# Fitting a nanobody to a helix and strand of a Paracoccus monooxygenase

This site on a Paracoccus monooxygenase offers little to grip. An alanine-rich helix, with arginine and lysine near one end, lies beside a strand whose backbone offers hydrogen bonds. A binder has to cover a shallow nonpolar surface while satisfying the polar groups around it.

Target sequence: MQLIVRYTHADPATFRTAFDADAEDRGRNGLTLLQLWREDDGHSWALFQVGNPKAARDYLKGAAAVFAAQAGVTATDAHFVETV

Starting nanobody: DVQLVESGGGLVQPGGSLRLSCAASGRSISTHIMGWFRQAPGKAREFVVAIDWDGKTYDAVSLEGRFTISRDNAKNTVYLQINSLRPEDTAVYYCASIDVRALGGYRSYRLKVYWGQGTLVTVSS

Modelled complex:
């Protein structure tokens, strides 16, 4: 199971700094970064391996909100996906 | 969608206390994560404290518990109690409302962040 996320952000450098700083907190919630993409100056994409689906959902509902505000993220769309 | 207005900022002496308010309108905040952030002159905005819909709090460790968030859903308002004020607490304090929704049987999550205009706190003798 993977998690694919699109972030809408105000500034790509501020986002990247906060995103890198959040790596430890994500890891505690079973999210391992597989890939980070920049779509444009206002949008980035991330793909995560999900080691603990419950912890990942709890993270998305809680601590991810604090990360988003710190990162200048104004919107996030996150999807759990399976390999086919 | 959600409008946030902070109030209660001002000039206070070191060691004093201050209570900030964040009044929300346009939508109920009862299902939102509410947070306080601050920005000192020339610095990046930093996280202070947050509270979710169940009352779970998230605190910045470096602030040593001097900052307490509370919510009153009936008044659609959140508060920040700041105790033992220090000169380094001088900043513009911002309220944030964070709407997180689970969709598609919890296979998808959508987040939106709303900000207030800020209220200035100055700590000086």
């Amino acid at each position: 199971m993977q998690l694919i996320v699109r972030y809408t952000h105000a500034d790509p450098a501020t986002f990247r700094t906060a995103f890198d700083a959040d790596a430890e907190d994500r890891g505690r919630n079973g999210l391992t970064l597989l890939q980070l993409w920049r779509e444009d100056d206002g949008h980035s994409w991330a793909l995560f391996q999900v080691g603990n689906p419950k912890a990942a959902r709890d993270y998305l509902k809680g601590a991810a909100a604090v990360f988003a505000a710190q990162a200048g993220v104004t919107a996030t769309d996150a999807h759990f996906v399976e390999t086919v | 969608d959600v409008q946030l207005v902070e109030s209660g900022g001002g000039l206070v002496q070191p060691g004093g206390s201050l209570r900030l308010s964040c009044a929300a309108s346009g939508r109920s905040i009862s299902t939102h994560i509410m947070g306080w952030f601050r920005q000192a002159p020339g610095k990046a905005r930093e996280f202070v404290v947050a509270i979710d819909w169940d009352g779970k709090t998230y605190d910045a460790v470096s602030l040593e518990g001097r900052f307490t968030i509370s919510r009153d859903n009936a008044k659609n308002t959140v508060y920040l109690q700041i105790n033992s004020l220090r000169p380094e607490d001088t900043a513009v304090y911002y309220c944030a409302s964070i709407d997180v929704r689970a969709l598609g049987g919890y296979r998808s999550y959508r987040l939106k962040v709303y900000w207030g205009q800020g209220t200035l706190v100055t700590v000086s003798s």

All structures and outcomes here are computed predictions, not measurements. Numbering is sequential along each chain and follows no antibody scheme. Residues belong to the binder unless marked as the target's. Each mutant is made from the current lead, initially the starting nanobody, and compared with it.

## CDR1 and the long CDR3 loop

The first mutant changes isoleucine 33 to aspartate, tyrosine 106 to alanine and lysine 112 to serine. Ile33 rests on target Gly62, Tyr106 makes a backbone hydrogen bond to target Arg57, and Lys112 only grazes the strand. With these mutations, predicted association deteriorates sharply. Neither Asp33 nor Ala106 holds a steady contact, and a charge may suit this nonpolar stretch of helix poorly.

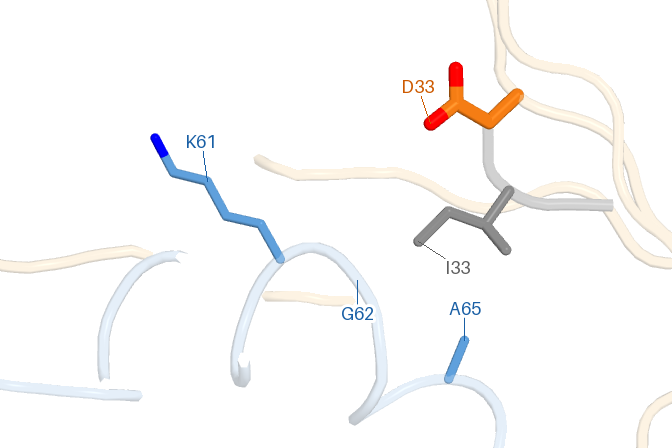
Isoleucine 33 to aspartate near target Lys61, Gly62 and Ala65, with the old side chain gray, the new one orange and the target's residues blue. The close-ups each come from a single predicted structure, whose polar contacts are dashed; only those that persist from model to model count as bonds in the text.

Next, isoleucine 33 to proline accompanies leucine 111 to isoleucine. Leu111 lies against target Ala65, Ala68 and Thr76. This variant is predicted to associate far less readily. Pro33 loses touch with the helix, while Ile111 keeps its backbone bond to target Thr76 but trades the alanines for target Leu60. Branching near the backbone may spoil its fit.

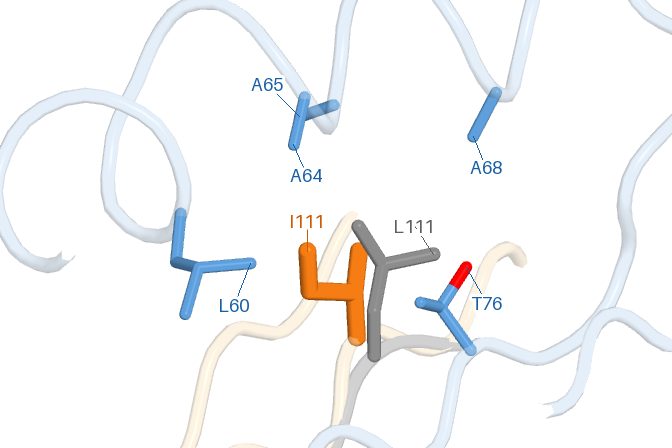
Leucine 111 to isoleucine among target Leu60, Ala64, Ala65, Ala68 and Thr76.

Valine 100 to proline and arginine 107 to valine alter a residue that brushes the helix and one whose backbone pairs with target Phe80. Introducing them is expected to lower binding greatly. No reliable bound arrangement emerges, so distortion of CDR3 by proline is only a guess.

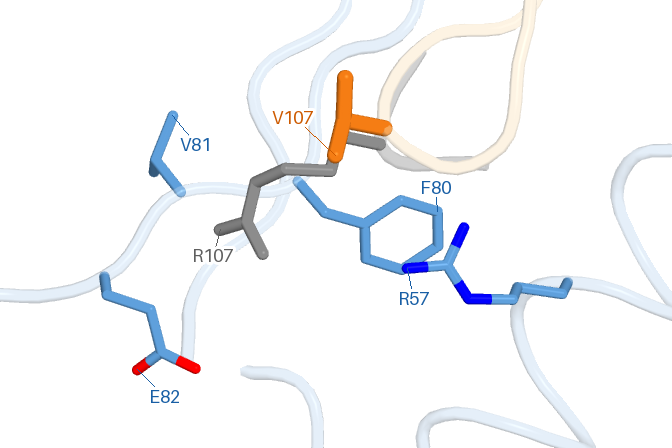
Arginine 107 to valine with target Arg57, Phe80, Val81 and Glu82.

## Along the target strand

Tyrosine 58 to isoleucine, arginine 107 to isoleucine and lysine 112 to isoleucine replace two marginal contacts and the partner of target Phe80. Engagement will likely be impaired. Ile107 keeps the backbone bond and Ile58 meets target Asp58, but the binder shifts, losing contacts with target Arg57, Ala65 and Ala69. That displacement may be the cost.

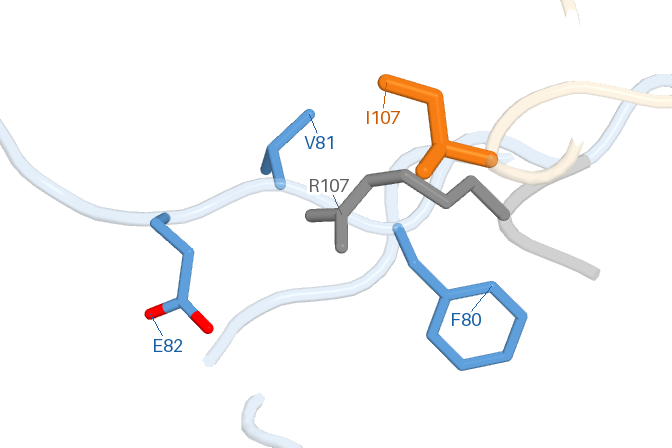
Arginine 107 to isoleucine beside target Phe80, Val81 and Glu82.

Another mutant combines isoleucine 98 to valine, arginine 107 to lysine and lysine 112 to isoleucine. Ile98 sits on target Ala65, and the other two follow the strand. Modelled association improves, and this becomes the current lead. Val98 and Lys107 preserve the old contacts, Ile112 settles on target Ala75, and Val113 reaches target Ala68. Closer nonpolar packing is plausible, though no single mutation can be credited.

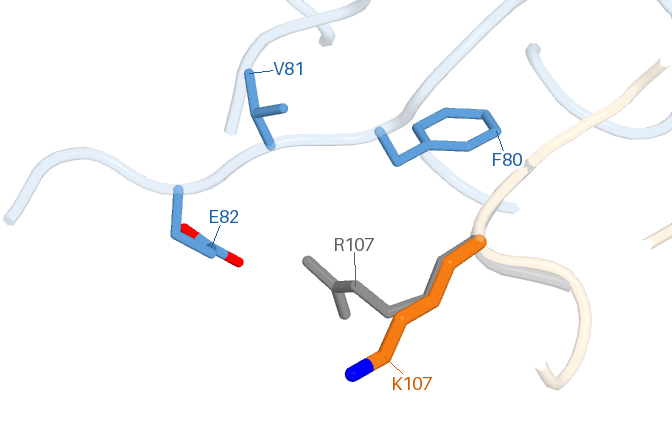
Arginine 107 to lysine beside target Phe80, Val81 and Glu82.

Arginine 110 to leucine and valine 113 to alanine change the salt-bridge partner of target Asp77 and the residue covering target Ala68. The variant is predicted to associate less readily. Leu110 touches the aspartate but cannot pair with its charge, and Ala113 no longer reaches Ala68. Either loss could matter.

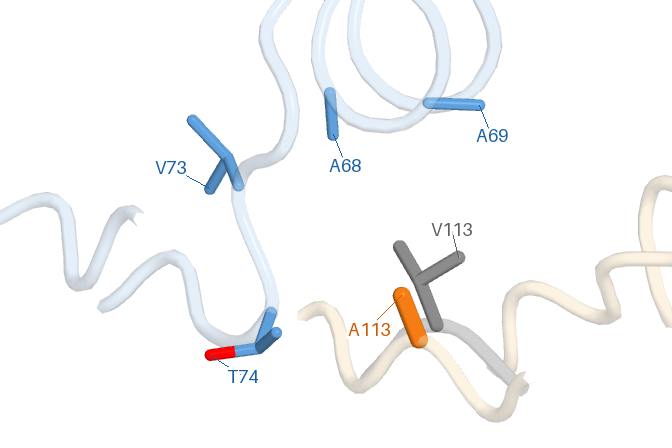
Valine 113 to alanine near target Ala68, Ala69, Val73 and Thr74.

## Between helix and strand

Tyrosine 58 to leucine comes with tyrosine 109 to leucine. Tyr58 now touches target Val66, while Tyr109 spans target Arg57, Leu60, Lys61 and Phe80. Introducing the pair is expected to lower binding steeply. Leu58 has no steady contact, and Leu109 misses target Arg57 and Phe80, suggesting that it is too short to bridge helix and strand.

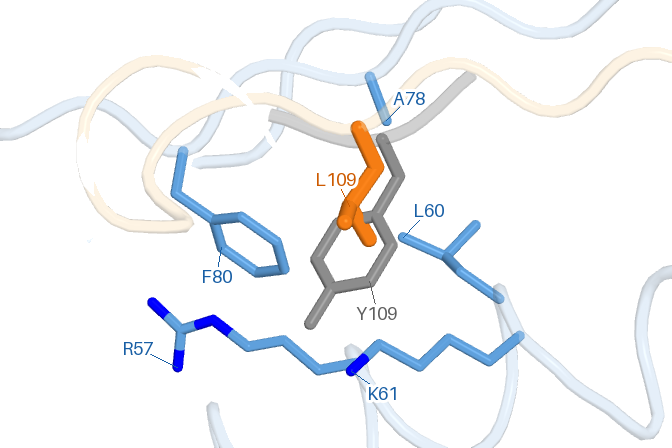
Tyrosine 109 to leucine among target Arg57, Leu60, Lys61, Ala78 and Phe80.

Isoleucine 33 to threonine makes the contact with target Gly62 and Ala65 more polar, and tyrosine 109 to phenylalanine removes the bridging ring's hydroxyl. Engagement will likely be severely impaired. The modelled placement is too uncertain for contacts to explain why.

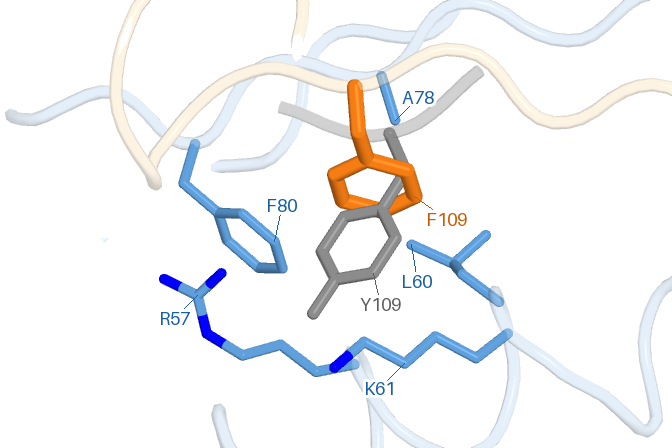
Tyrosine 109 to phenylalanine with target Arg57, Leu60, Lys61, Ala78 and Phe80.

Threonine 31 to arginine changes a residue without steady contact, while isoleucine 33 to valine shortens the one on target Gly62 and Ala65. Predicted association improves, making this the current lead. Val33 retains only Ala65, and Arg31 finds no steady partner, so the contacts do not explain the gain.

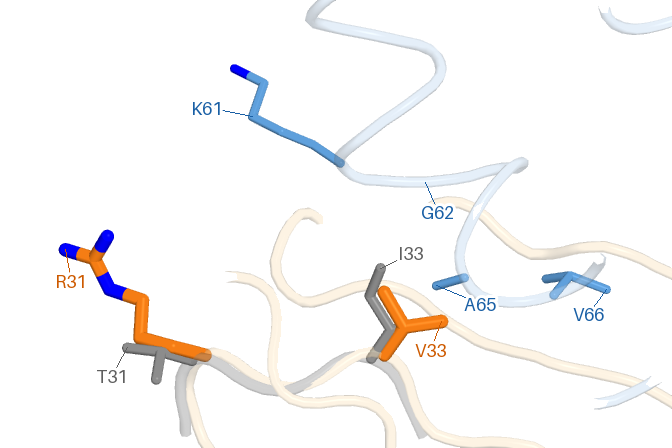
Isoleucine 33 to valine and threonine 31 to arginine, with target Lys61, Gly62, Ala65 and Val66.

Tyrosine 106 to asparagine and tyrosine 109 to lysine replace the residues that meet target Arg57. This variant is predicted to associate far less readily. Asn106 loses contact, and Lys109 keeps only the backbone bond to target Ala78. A flexible cation is probably a poor substitute for a ring beside the target's arginine.

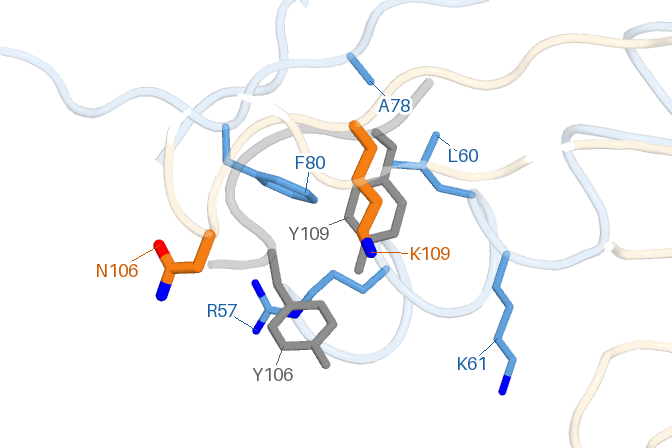
Tyrosine 109 to lysine and tyrosine 106 to asparagine, with target Arg57, Leu60, Lys61, Ala78 and Phe80.

## The alanine patch and its borders

Valine 33 to isoleucine, leucine 111 to glycine and isoleucine 112 to threonine alter residues lying on target Ala64, Ala65 and Ala75. Introducing them is expected to lower binding greatly. Ile33 regains target Gly62, but Gly111 offers only its backbone bond and Thr112 leaves Ala75. Lost nonpolar cover is the likely cause.

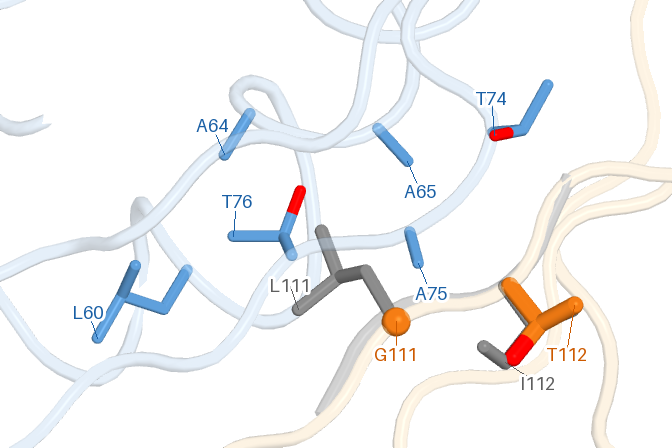
Leucine 111 to glycine and isoleucine 112 to threonine, with target Leu60, Ala64, Ala65, Thr74, Ala75 and Thr76.

Valine 33 to isoleucine, valine 98 to tryptophan and isoleucine 112 to tryptophan enlarge the side chains on target Ala65 and Ala75. Engagement will likely suffer badly. Trp98 still touches Ala65, but Ile33 and Trp112 hardly meet the target, and Phe37 and Phe47 lose target Gln70. The bulk may prop the surfaces apart.

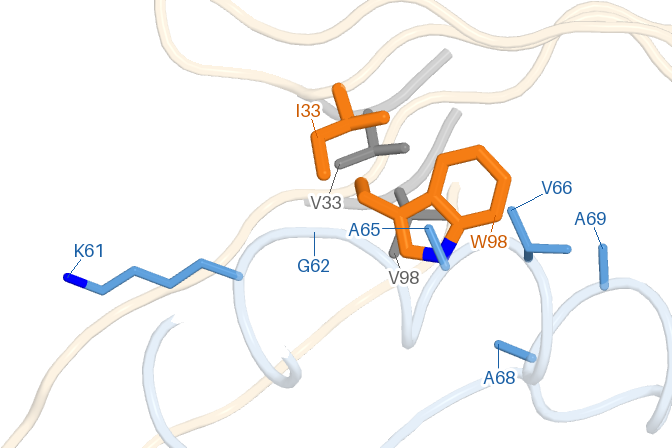
Valine 98 to tryptophan and valine 33 to isoleucine, with target Lys61, Gly62, Ala65, Val66, Ala68 and Ala69.

The next mutant carries alanine 50 to threonine, serine 108 to arginine and leucine 111 to isoleucine. Ala50 grazes target Val66, Ser108 hydrogen-bonds to target His79, and Leu111 covers the alanines. Modelled association deteriorates sharply. Arg108 swaps the hydrogen bond for a salt bridge to target Asp77, Thr50 holds no contact, and Ile111 again leaves the alanines for target Leu60. The new charge pair apparently cannot offset the losses.

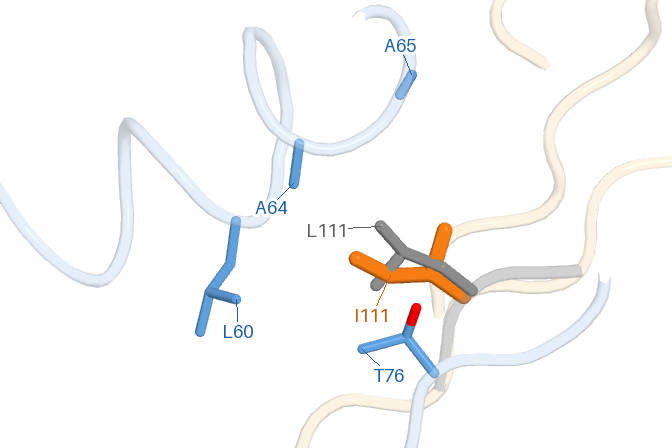
Leucine 111 to isoleucine among target Leu60, Ala64, Ala65 and Thr76.

Tyrosine 109 to tryptophan and leucine 111 to lysine change the bridging ring and the cover of target Ala64 and Ala65. The variant is predicted to associate far less readily. Trp109 packs broadly and Lys111 hydrogen-bonds to the backbone of target Leu60, but both Lys111 and Val33 are off the alanines. Added contacts seem not to replace that snug fit.

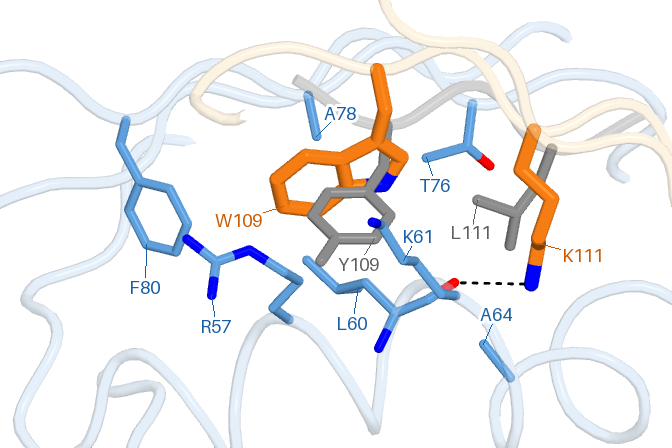
Tyrosine 109 to tryptophan and leucine 111 to lysine, with target Arg57, Leu60, Lys61, Ala64, Thr76, Ala78 and Phe80.

## Around target Lys61

Valine 33 to isoleucine, tyrosine 109 to glutamate and leucine 111 to isoleucine alter the ring and two residues on target Ala65. Introducing them is expected to lower binding steeply. Glu109 forms a salt bridge with target Lys61, but the ring's packing disappears and neither isoleucine holds Ala65, which probably outweighs it.

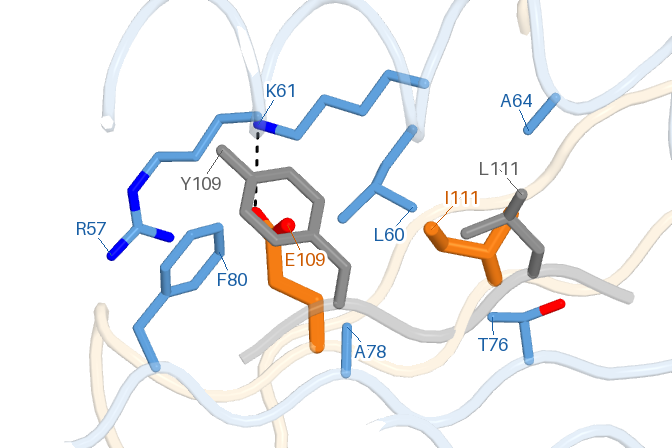
Tyrosine 109 to glutamate and leucine 111 to isoleucine, with target Arg57, Leu60, Lys61, Ala64, Thr76, Ala78 and Phe80.

Tryptophan 53 to serine, threonine 57 to isoleucine and arginine 101 to glutamate come together. Only Trp53 has a steady contact, lying against target Lys61. Engagement will likely be enhanced, and this mutant becomes the current lead. Ser53 only brushes the lysine, and Ile57 and Glu101 have no steady partners, but the unchanged Asp54 now forms a salt bridge with it. Removing the bulky ring may give Asp54 access, and a more negative binder may also help.

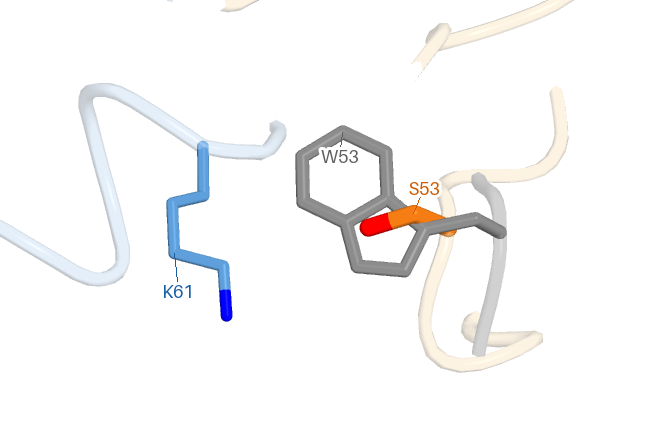
Tryptophan 53 to serine beside target Lys61.

Valine 33 to isoleucine and tyrosine 106 to valine change the contacts with target Ala65 and Arg57. Predicted association deteriorates. Ile33 keeps Ala65 and Val106 rests against Arg57, but the backbone hydrogen bond there and the Asp54 salt bridge both vanish, which may account for the decline.

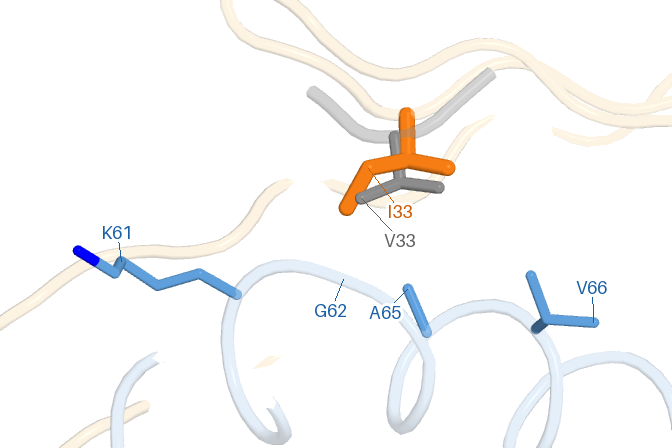
Valine 33 to isoleucine near target Lys61, Gly62, Ala65 and Val66.

## What this target wants from a binder

The best design carries Arg31, Val33, Ser53, Ile57, Val98, Glu101, Lys107 and Ile112. It is predicted to bind far better than the starting nanobody, with a confidently modelled interface.

Final nanobody: DVQLVESGGGLVQPGGSLRLSCAASGRSISRHVMGWFRQAPGKAREFVVAIDSDGKIYDAVSLEGRFTISRDNAKNTVYLQINSLRPEDTAVYYCASVDVEALGGYKSYRLIVYWGQGTLVTVSS

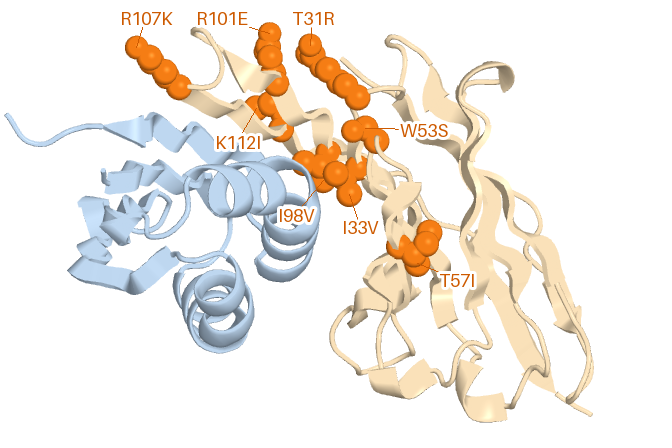
The whole final complex, with the target pale blue, the binder pale orange and side chains that differ from the start as orange spheres.

The predictions favor a CDR3 that pairs with the target strand, with the backbones of positions 107, 109, 111 and 113 bonding to target Phe80, Ala78, Thr76 and Thr74. They favor tyrosine at 109, bridging helix and strand, and leucine at 111, covering the alanines. Every mutant replacing either fares far worse, although each also carries other mutations.

Compact nonpolar side chains appear to suit the shallow surface: valine at 33, 98 and 113, and isoleucine at 112. Phe37, Phe47, Tyr58 and Trp115 cover more of the helix. Around the rim, the favored design pairs Asp54 with target Lys61, Tyr106 with target Arg57, Ser108 with target His79 and Arg110 with target Asp77.

The predictions argue against bulk, charge or gaps over the alanine patch, against isoleucine at 111, and against gaining a salt bridge at the expense of the central packing.